The target was a Bacteroidota protein annotated as orotate phosphoribosyltransferase. Its site was a largely hydrophobic cleft between helices and strands, bordered by loops and charged side chains. The starting binder had 63 residues in two helices, the second lying in the cleft and the first along its rim. All structures and binding outcomes here were computed from modeled complexes, not measured.

Target sequence: MEFSSDKVQVSKSPEELFALFDNLENMKLFMPASVERFEADENTFVFGLKGMPDVRLLVDEKTVPSMMKFKAASSKLDFTLACMIEAKEGGSQVYYDFAGKFNPMIKMMVERPLKKFIEELAEATGKL

Starting binder: QESEEEEEEEERIRIAERLIERLMKEFHEFKKEAKKKNPKAVLFGALFYFISMLSSVAQVMSQ

Computed backbone of the complex, before any changes:
């Protein structure tokens, strides 16, 4: 399962955008109230929504300031999510790449919601 | 024996579908509030609900 968001234009520089993802401790400031636990260091973060299992993510790859890629830290979850940033006149152009391997049942249940969330990431980024 | 496994799998599917629906609803409500205050909150909210949905479904289906 692989798909990408539409590209969105944002007035912030690639360096400013990259910094949002590179400062994992700073993400605490913007978490939903339903996030009950958040821990982070340079290369990992763990969070848990109320009533849900904790999730661990790793920084898979980064190229400053053009790409930040996260991957699941569990052998039971096989996905990556990358934020791709390109300098453009007036700021940046951004899109998100998702790649994941799921069994057919899980794929059928999550495919449409995943596409929606990836679009939401792009839309929100365009409003920064 | 076979019928019991089918019933357990159907229950896992129902649980996973309810989790997806819950997380989508919670994100929708969160987005309404966050739009008024901070676009960064919408961005990180989408990320957190997205990842939580994947993790929760995978965990339930792997019982």
């Amino acid at each position: 399962m692989e798909f990408s968001s539409d590209k969105v234009q944002v007035s912030k520089s690639p360096e400013e955008l990259f910094a949002l993802f590179d400062n994992l401790e700073n993400m605490k400031l913007f978490m939903p109230a339903s996030v009950e636990r958040f821990e982070a260091d340079e290369n990992t973060f763990v969070f848990g929504l109320k009533g849900m299992p904790d999730v661990r993510l790793l920084v898979d790859e980064k190229t400053v300031p053009s790409m930040m890629k996260f991957k699941a830290a569990s052998s039971k979850l096989d996905f990556t999510l990358a934020c791709m940033i390109e300098a453009k006149e007036g700021g940046s152009q951004v899109y998100y790449d998702f790649a994941g391997k799921f069994n057919p049942m899980i794929k059928m249940m999550v495919e449409r919601p995943l596409k929606k969330f990836i679009e939401e990431l792009a839309e929100a980024t365009g409003k920064l | 024996q076979e019928s019991e496994e089918e019933e357990e799998e159907e229950e896992r599917i129902r649980i996973a579908e309810r989790l997806i629906e819950r997380l989508m609803k919670e994100f929708h409500e969160f987005k309404k509030e966050a739009k008024k205050k901070n676009p960064k909150a919408v961005l990180f909210g989408a990320l957190f609900y997205f990842i939580s949905m994947l993790s929760s479904v995978a965990q339930v289906m792997s019982q």

With leucine 23 to asparagine and phenylalanine 44 to proline engineered into the binder, the target was predicted to find it an essentially unchanged partner. Asn23, in the first helix, gave up the target's Met52. Pro44, in the second, kept target Met27 and Phe30 but lost Leu20 and Phe21. The contacts did not explain why these losses were tolerated, and the starting design was retained.

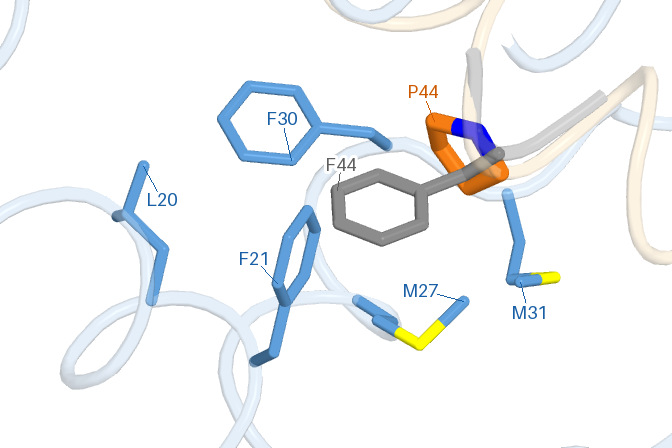
Phenylalanine 44 to proline near target Leu20, Phe21, Met27 and Phe30, with the old side chain gray, the new one orange and target residues blue. These views use one predicted model apiece and draw its polar contacts as dashes; the discussion ignores those that don't recur across predictions.

The next mutant modeled, glutamate 9 to leucine with leucine 43 to tyrosine, appeared to impair binding. Leu9 settled against target Met105, while Tyr43 reached Phe21, Thr125 and Leu128 and hydrogen-bonded to Tyr96. However, the binder's Lys31 lost its salt bridge to target Glu123. The larger ring may have nudged the binder out of position.

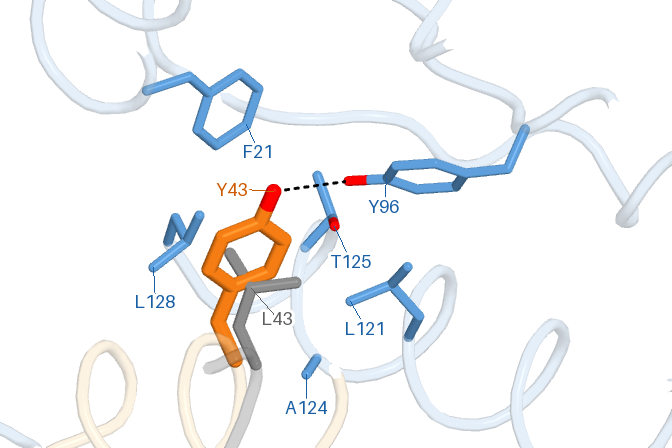
Leucine 43 to tyrosine among target Phe21, Tyr96, Leu121 and Leu128.

In silico, phenylalanine 30 to tryptophan with phenylalanine 44 to arginine lowered affinity sharply. Trp30 still met the target's Pro32. Arg44 hydrogen-bonded to the backbone of target Asn26 but abandoned Leu20, Phe21 and Phe30. Since proline had been tolerated here, a charge beside this greasy patch was a likelier culprit than the missing ring, although Trp30 could have contributed.

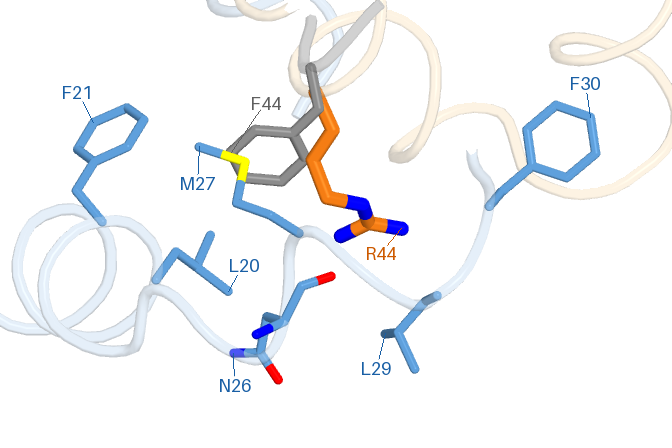
Phenylalanine 44 to arginine near target Phe21, Asn26, Met27 and Phe30.

For tyrosine 49 to isoleucine with valine 57 to tryptophan, the computed binding outlook was strongly negative. The binder could no longer be placed reliably, so its new contacts were unknown. Tyr49 had touched target Pro32, Leu49 and Phe117 and hydrogen-bonded to Ser34, a bond isoleucine cannot make. Tryptophan may also have been too large for Val57's place against target Val110.

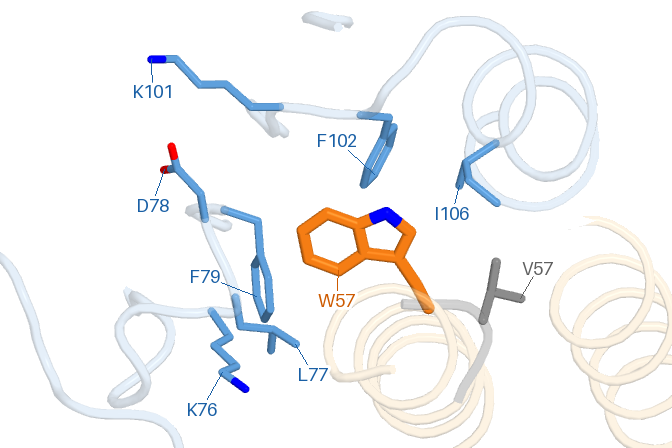
Valine 57 to tryptophan with target Leu77, Phe79, Phe102 and Ile106.

Once lysine 40 to arginine and leucine 54 to arginine were introduced, the predicted interaction weakened. Arg40 preserved the lysine's contacts. Arg54 stayed among target Phe79, Phe98, Phe102 and Leu114 and added hydrogen bonds to the backbone of Asp78 and Lys101. These probably failed to repay the cost of stripping water from a charged group.

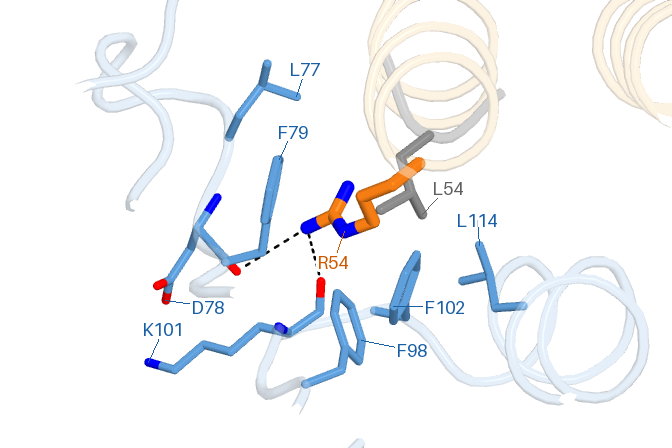
Leucine 54 to arginine among target Asp78, Phe79, Phe98, Lys101 and Phe102.

With leucine 43 to alanine and leucine 54 to isoleucine built in, the binder was expected to be a looser partner. Ile54 kept all the leucine's neighbors. Ala43 touched target Ala124 and Leu128 but no longer reached Leu121, suggesting an underfilled pocket.

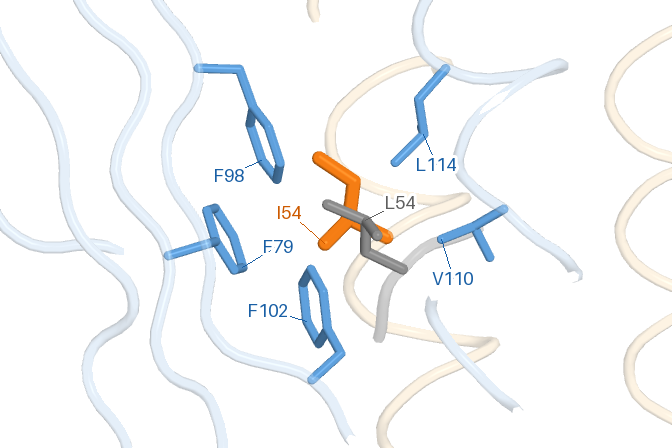
Leucine 54 to isoleucine among target Phe79, Phe98, Phe102 and Leu114.

Modeling phenylalanine 48 to leucine with leucine 54 to isoleucine left binding apparently unaffected. Leu48 retained target Phe47 and exchanged Met31, Pro32 and Phe38 for Met27. Ile54 again preserved its contacts, and its tolerance here pointed to Ala43 as the previous mutant's weakness.

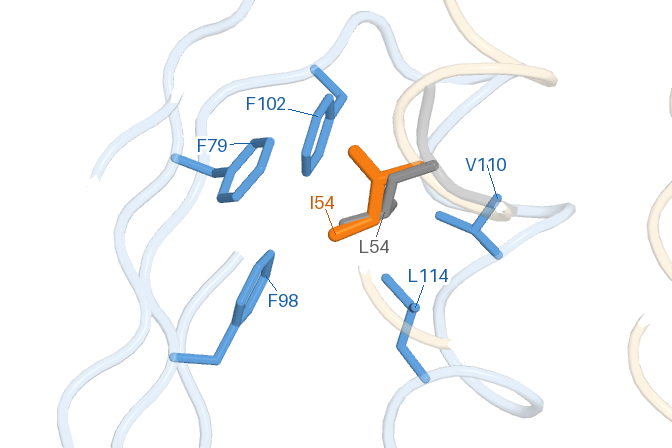
Leucine 54 to isoleucine beside target Phe79, Phe98, Phe102 and Val110.

By calculation, serine 56 to arginine with valine 57 to methionine reduced affinity. Arg56 leaned on the target's loop residues Met52 and Pro53, which serine had only grazed, and Met57 remained against Val110. The contacts offered no clear reason for the decline.

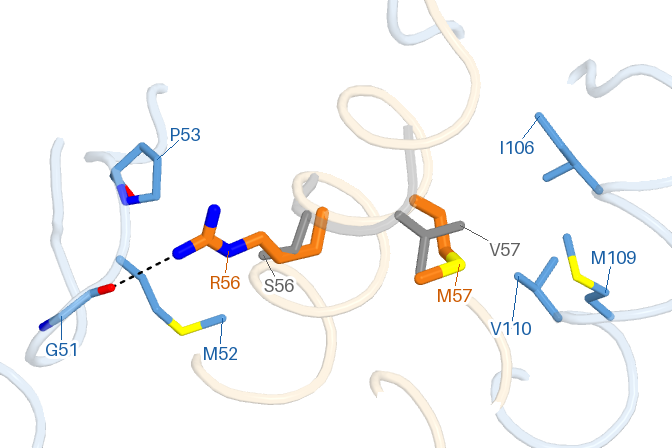
Serine 56 to arginine and valine 57 to methionine near target Met52, Pro53 and Val110.

The predicted outlook for glutamate 17 to phenylalanine with glutamate 26 to asparagine, both in the first helix, was neutral. Phe17 made firmer contact with target Met109, while Asn26 had no stable partner, and the binder's Arg22 lost a hydrogen bond to the backbone of target Lys50. The starting design remained the best so far.

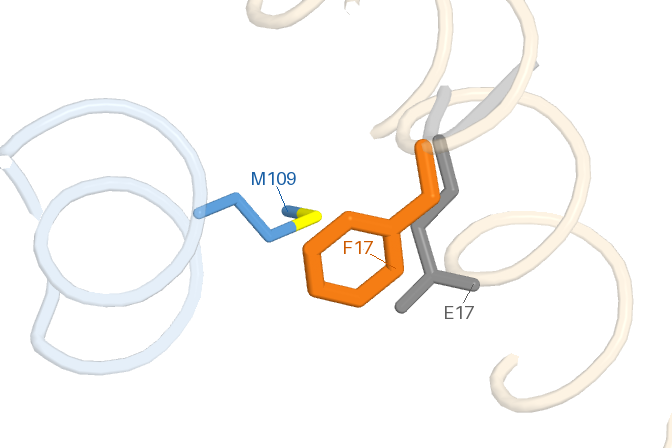
Glutamate 17 to phenylalanine beside target Met109.

When isoleucine 51 to alanine and glutamine 59 to leucine were introduced, the modeled interaction strengthened. Ile51 had pressed against Phe47, Val55, Leu57 and Phe79 on the target's strands, whereas Ala51 touched only Phe47. Leu59 offered target Pro53 a nonpolar neighbor. The binder's Leu43 now reached target Phe21, and its Phe50 reached Phe79, so the smaller side chain may have let the helix settle differently. Neither mutation was tested alone, and both were carried forward.

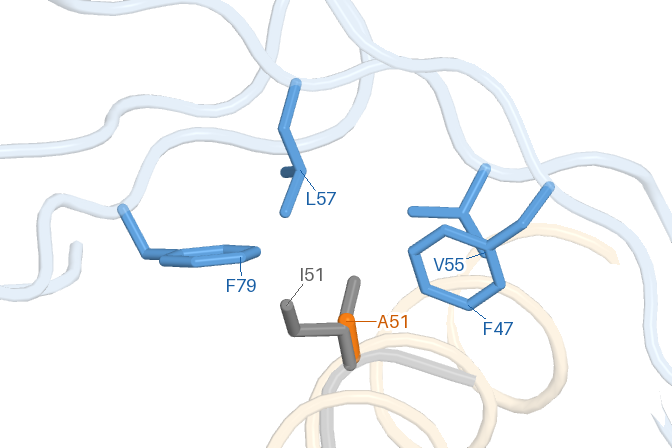
Isoleucine 51 to alanine facing target Phe47, Val55, Leu57 and Phe79.

With lysine 40 to histidine and leucine 43 to glutamate added to this new best design, the target was predicted to find it a much looser partner. His40 kept target Leu20 and Phe30 and gained Leu128. Glu43 lay against Phe21 and Leu121, as leucine had, but a carboxylate in such hydrocarbon surroundings was probably costly.

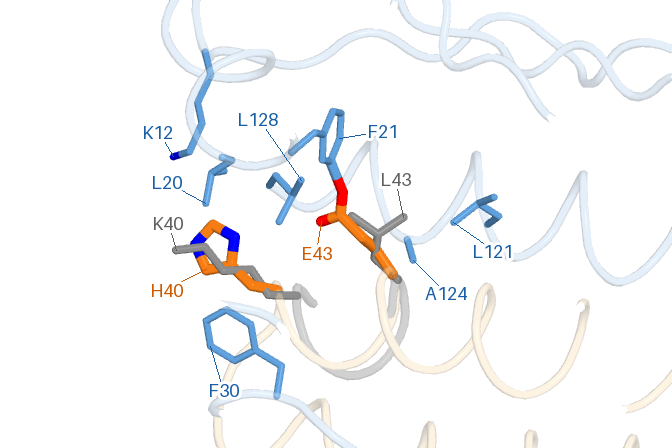
Lysine 40 to histidine and leucine 43 to glutamate near target Leu20, Phe21, Phe30 and Leu121.

The model with methionine 53 to tyrosine and methionine 61 to tyrosine suggested severely impaired binding. Tyr53 kept target Pro113, Leu114 and Phe117 and hydrogen-bonded to the backbone of Val110. Tyr61 left Met109 for Lys76 and Phe102 and bonded to the backbone of Asn103. Rigid rings may have fitted less well than flexible methionines, and the binder's first helix lost contacts with target Met52, Pro113 and Glu123.

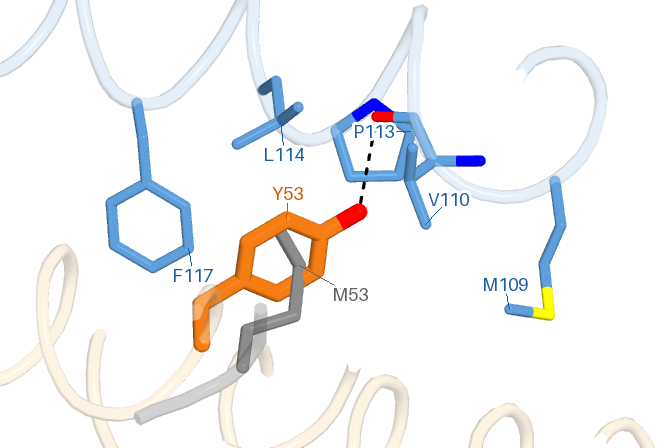
Methionine 53 to tyrosine beside target Val110, Pro113, Leu114 and Phe117.

In silico, proline 39 to threonine with phenylalanine 48 to methionine scarcely altered affinity, and neither was kept. Thr39, at the start of the second helix, held target Lys127 but not Leu128. Met48 retained Met31, Phe38 and Phe47. As with leucine earlier, a nonaromatic hydrophobic side chain seemed sufficient here.

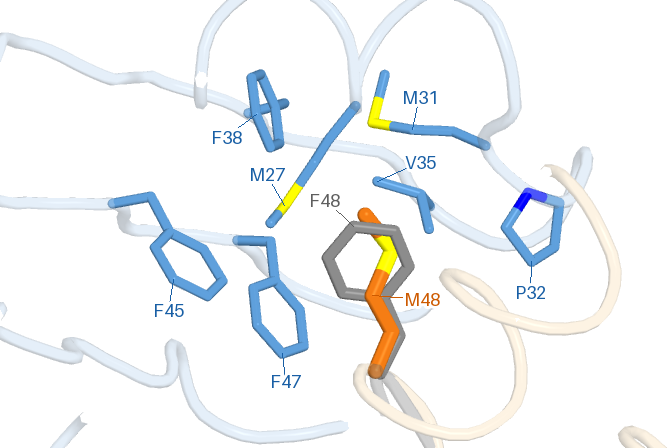
Phenylalanine 48 to methionine among target Met31, Phe38 and Phe47.

For phenylalanine 30 to glutamine with tyrosine 49 to arginine, the modeled outlook was markedly negative. Gln30 still touched target Pro32. Arg49 preserved the hydrogen bond to Ser34 and the contact with Phe117 but lost Pro32 and Leu49. Together with the isoleucine mutant, this suggested that tyrosine's ring and hydroxyl worked as a pair, although both mutants carried a second change.

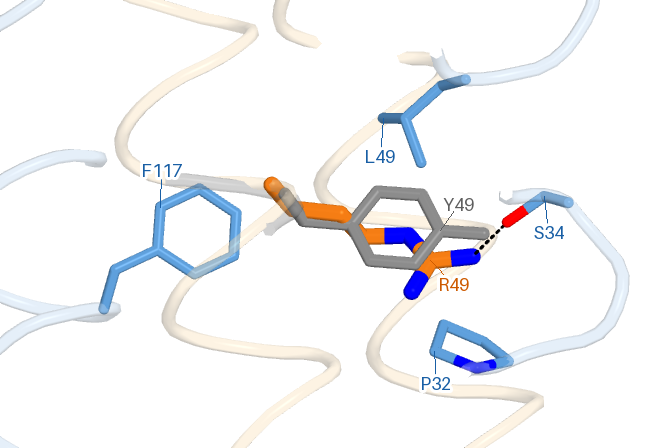
Tyrosine 49 to arginine near target Pro32, Ser34, Leu49 and Phe117.

Once methionine 24 to glutamate and phenylalanine 50 to leucine were in place, the predicted interaction grew stronger. Glu24, on the rim, formed a salt bridge with target Arg112 while still touching Pro113 and Phe117. Leu50 withdrew from target Phe79, Leu81 and Phe98 but kept Leu114, Phe117 and Ile118. The charge pairing, relief of crowding or both could have been responsible, and this mutant became the best design so far.

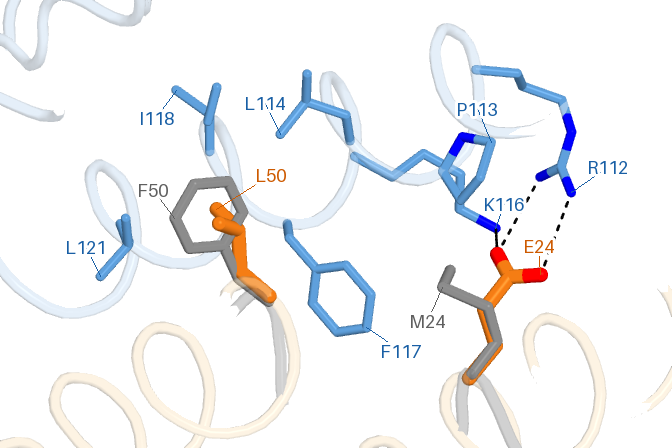
Methionine 24 to glutamate and phenylalanine 50 to leucine near target Arg112, Leu114, Phe117 and Ile118.

With isoleucine 13 to methionine and serine 52 to alanine engineered in, the binder was expected to be much the same partner. Met13 covered target Met105 and Met109 as isoleucine had, while Ala52 only brushed Leu49, the serine's former neighbor. Neither conservative mutation was adopted.

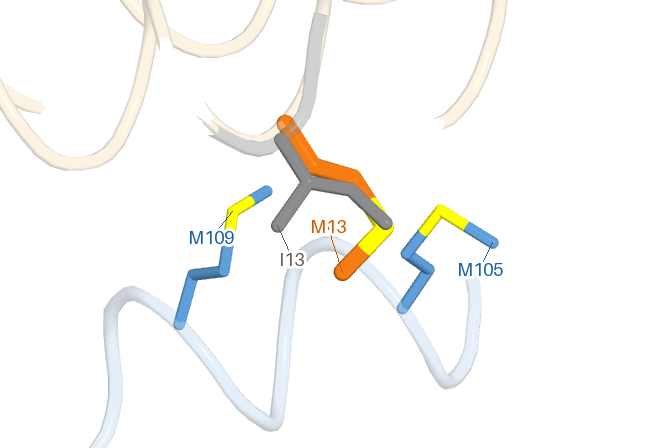
Isoleucine 13 to methionine beside target Met105 and Met109.

As modeled, phenylalanine 27 to arginine with proline 39 to aspartate appeared to impair binding greatly. Arg27 gained a salt bridge with target Glu120 and still touched Phe117, but probably covered that ring less well than phenylalanine. Asp39 largely lost hold of target Lys127 and Leu128, so either mutation could have been at fault.

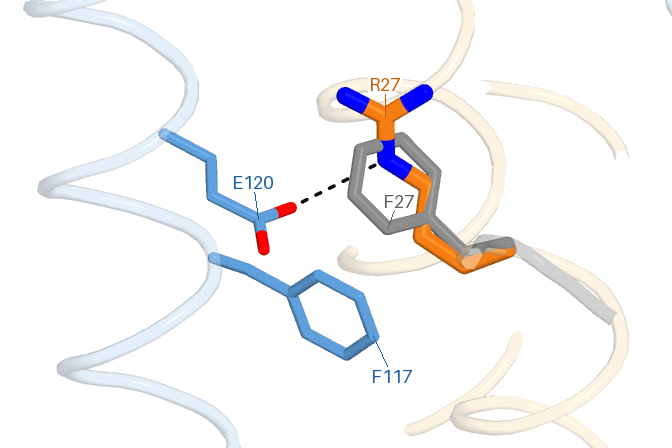
Phenylalanine 27 to arginine beside target Phe117 and Glu120.

Leucine 43 to alanine with leucine 54 to isoleucine, now applied to the best design so far, lowered the computed affinity. Ile54 stayed among the target's phenylalanines, but Ala43 exchanged Phe21, Leu121 and Thr125 for Ala124 alone. The binder's Lys31 also lost its salt bridge to target Glu123. An underfilled pocket at position 43 was again the likelier cause.

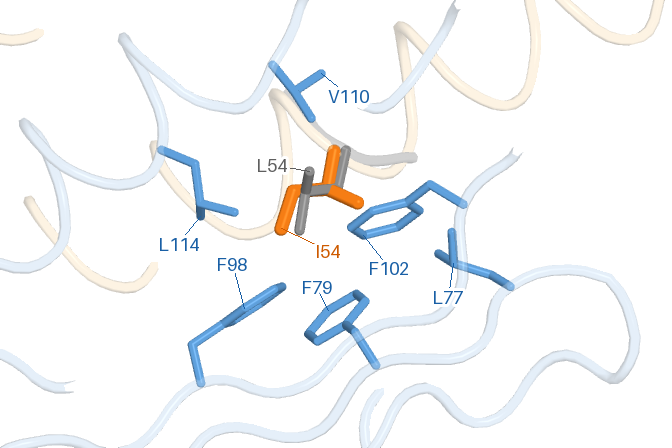
Leucine 54 to isoleucine among target Phe79, Phe98, Phe102 and Leu114.

The best design overall combined methionine 24 to glutamate, phenylalanine 50 to leucine, isoleucine 51 to alanine and glutamine 59 to leucine. It was predicted to bind far better than the starting design, with a confidently modeled interface.

Final binder: QESEEEEEEEERIRIAERLIERLEKEFHEFKKEAKKKNPKAVLFGALFYLASMLSSVALVMSQ

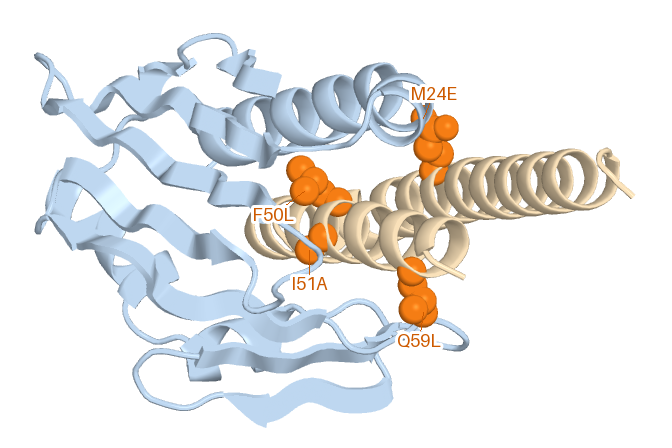
The final complex, with the target pale blue, the binder pale orange and the side chains that differ from the start as orange spheres.

With the caution that mutations always came in pairs, the predictions favored a hydrophobic second helix whose side chains fitted the cleft without overfilling it. That meant leucine at binder position 43 against target Phe21 and Leu121, leucine or isoleucine at 54 among the target's phenylalanines, and tyrosine at 49 beside Pro32 and Ser34. Smaller residues at 50 and 51 were favored, along with leucine at 59, methionines at 53 and 61 and valine at 57. Positions 44 and 48 accepted other nonpolar side chains.

On the rim, the predictions favored phenylalanine at binder position 27 over target Phe117, glutamate at 24 opposite Arg112, and lysine at 31 opposite Glu120 and Glu123. They disfavored charges at binder positions 43, 44, 49 and 54, and larger rings at 43, 53, 57 and 61, even where these brought new hydrogen bonds.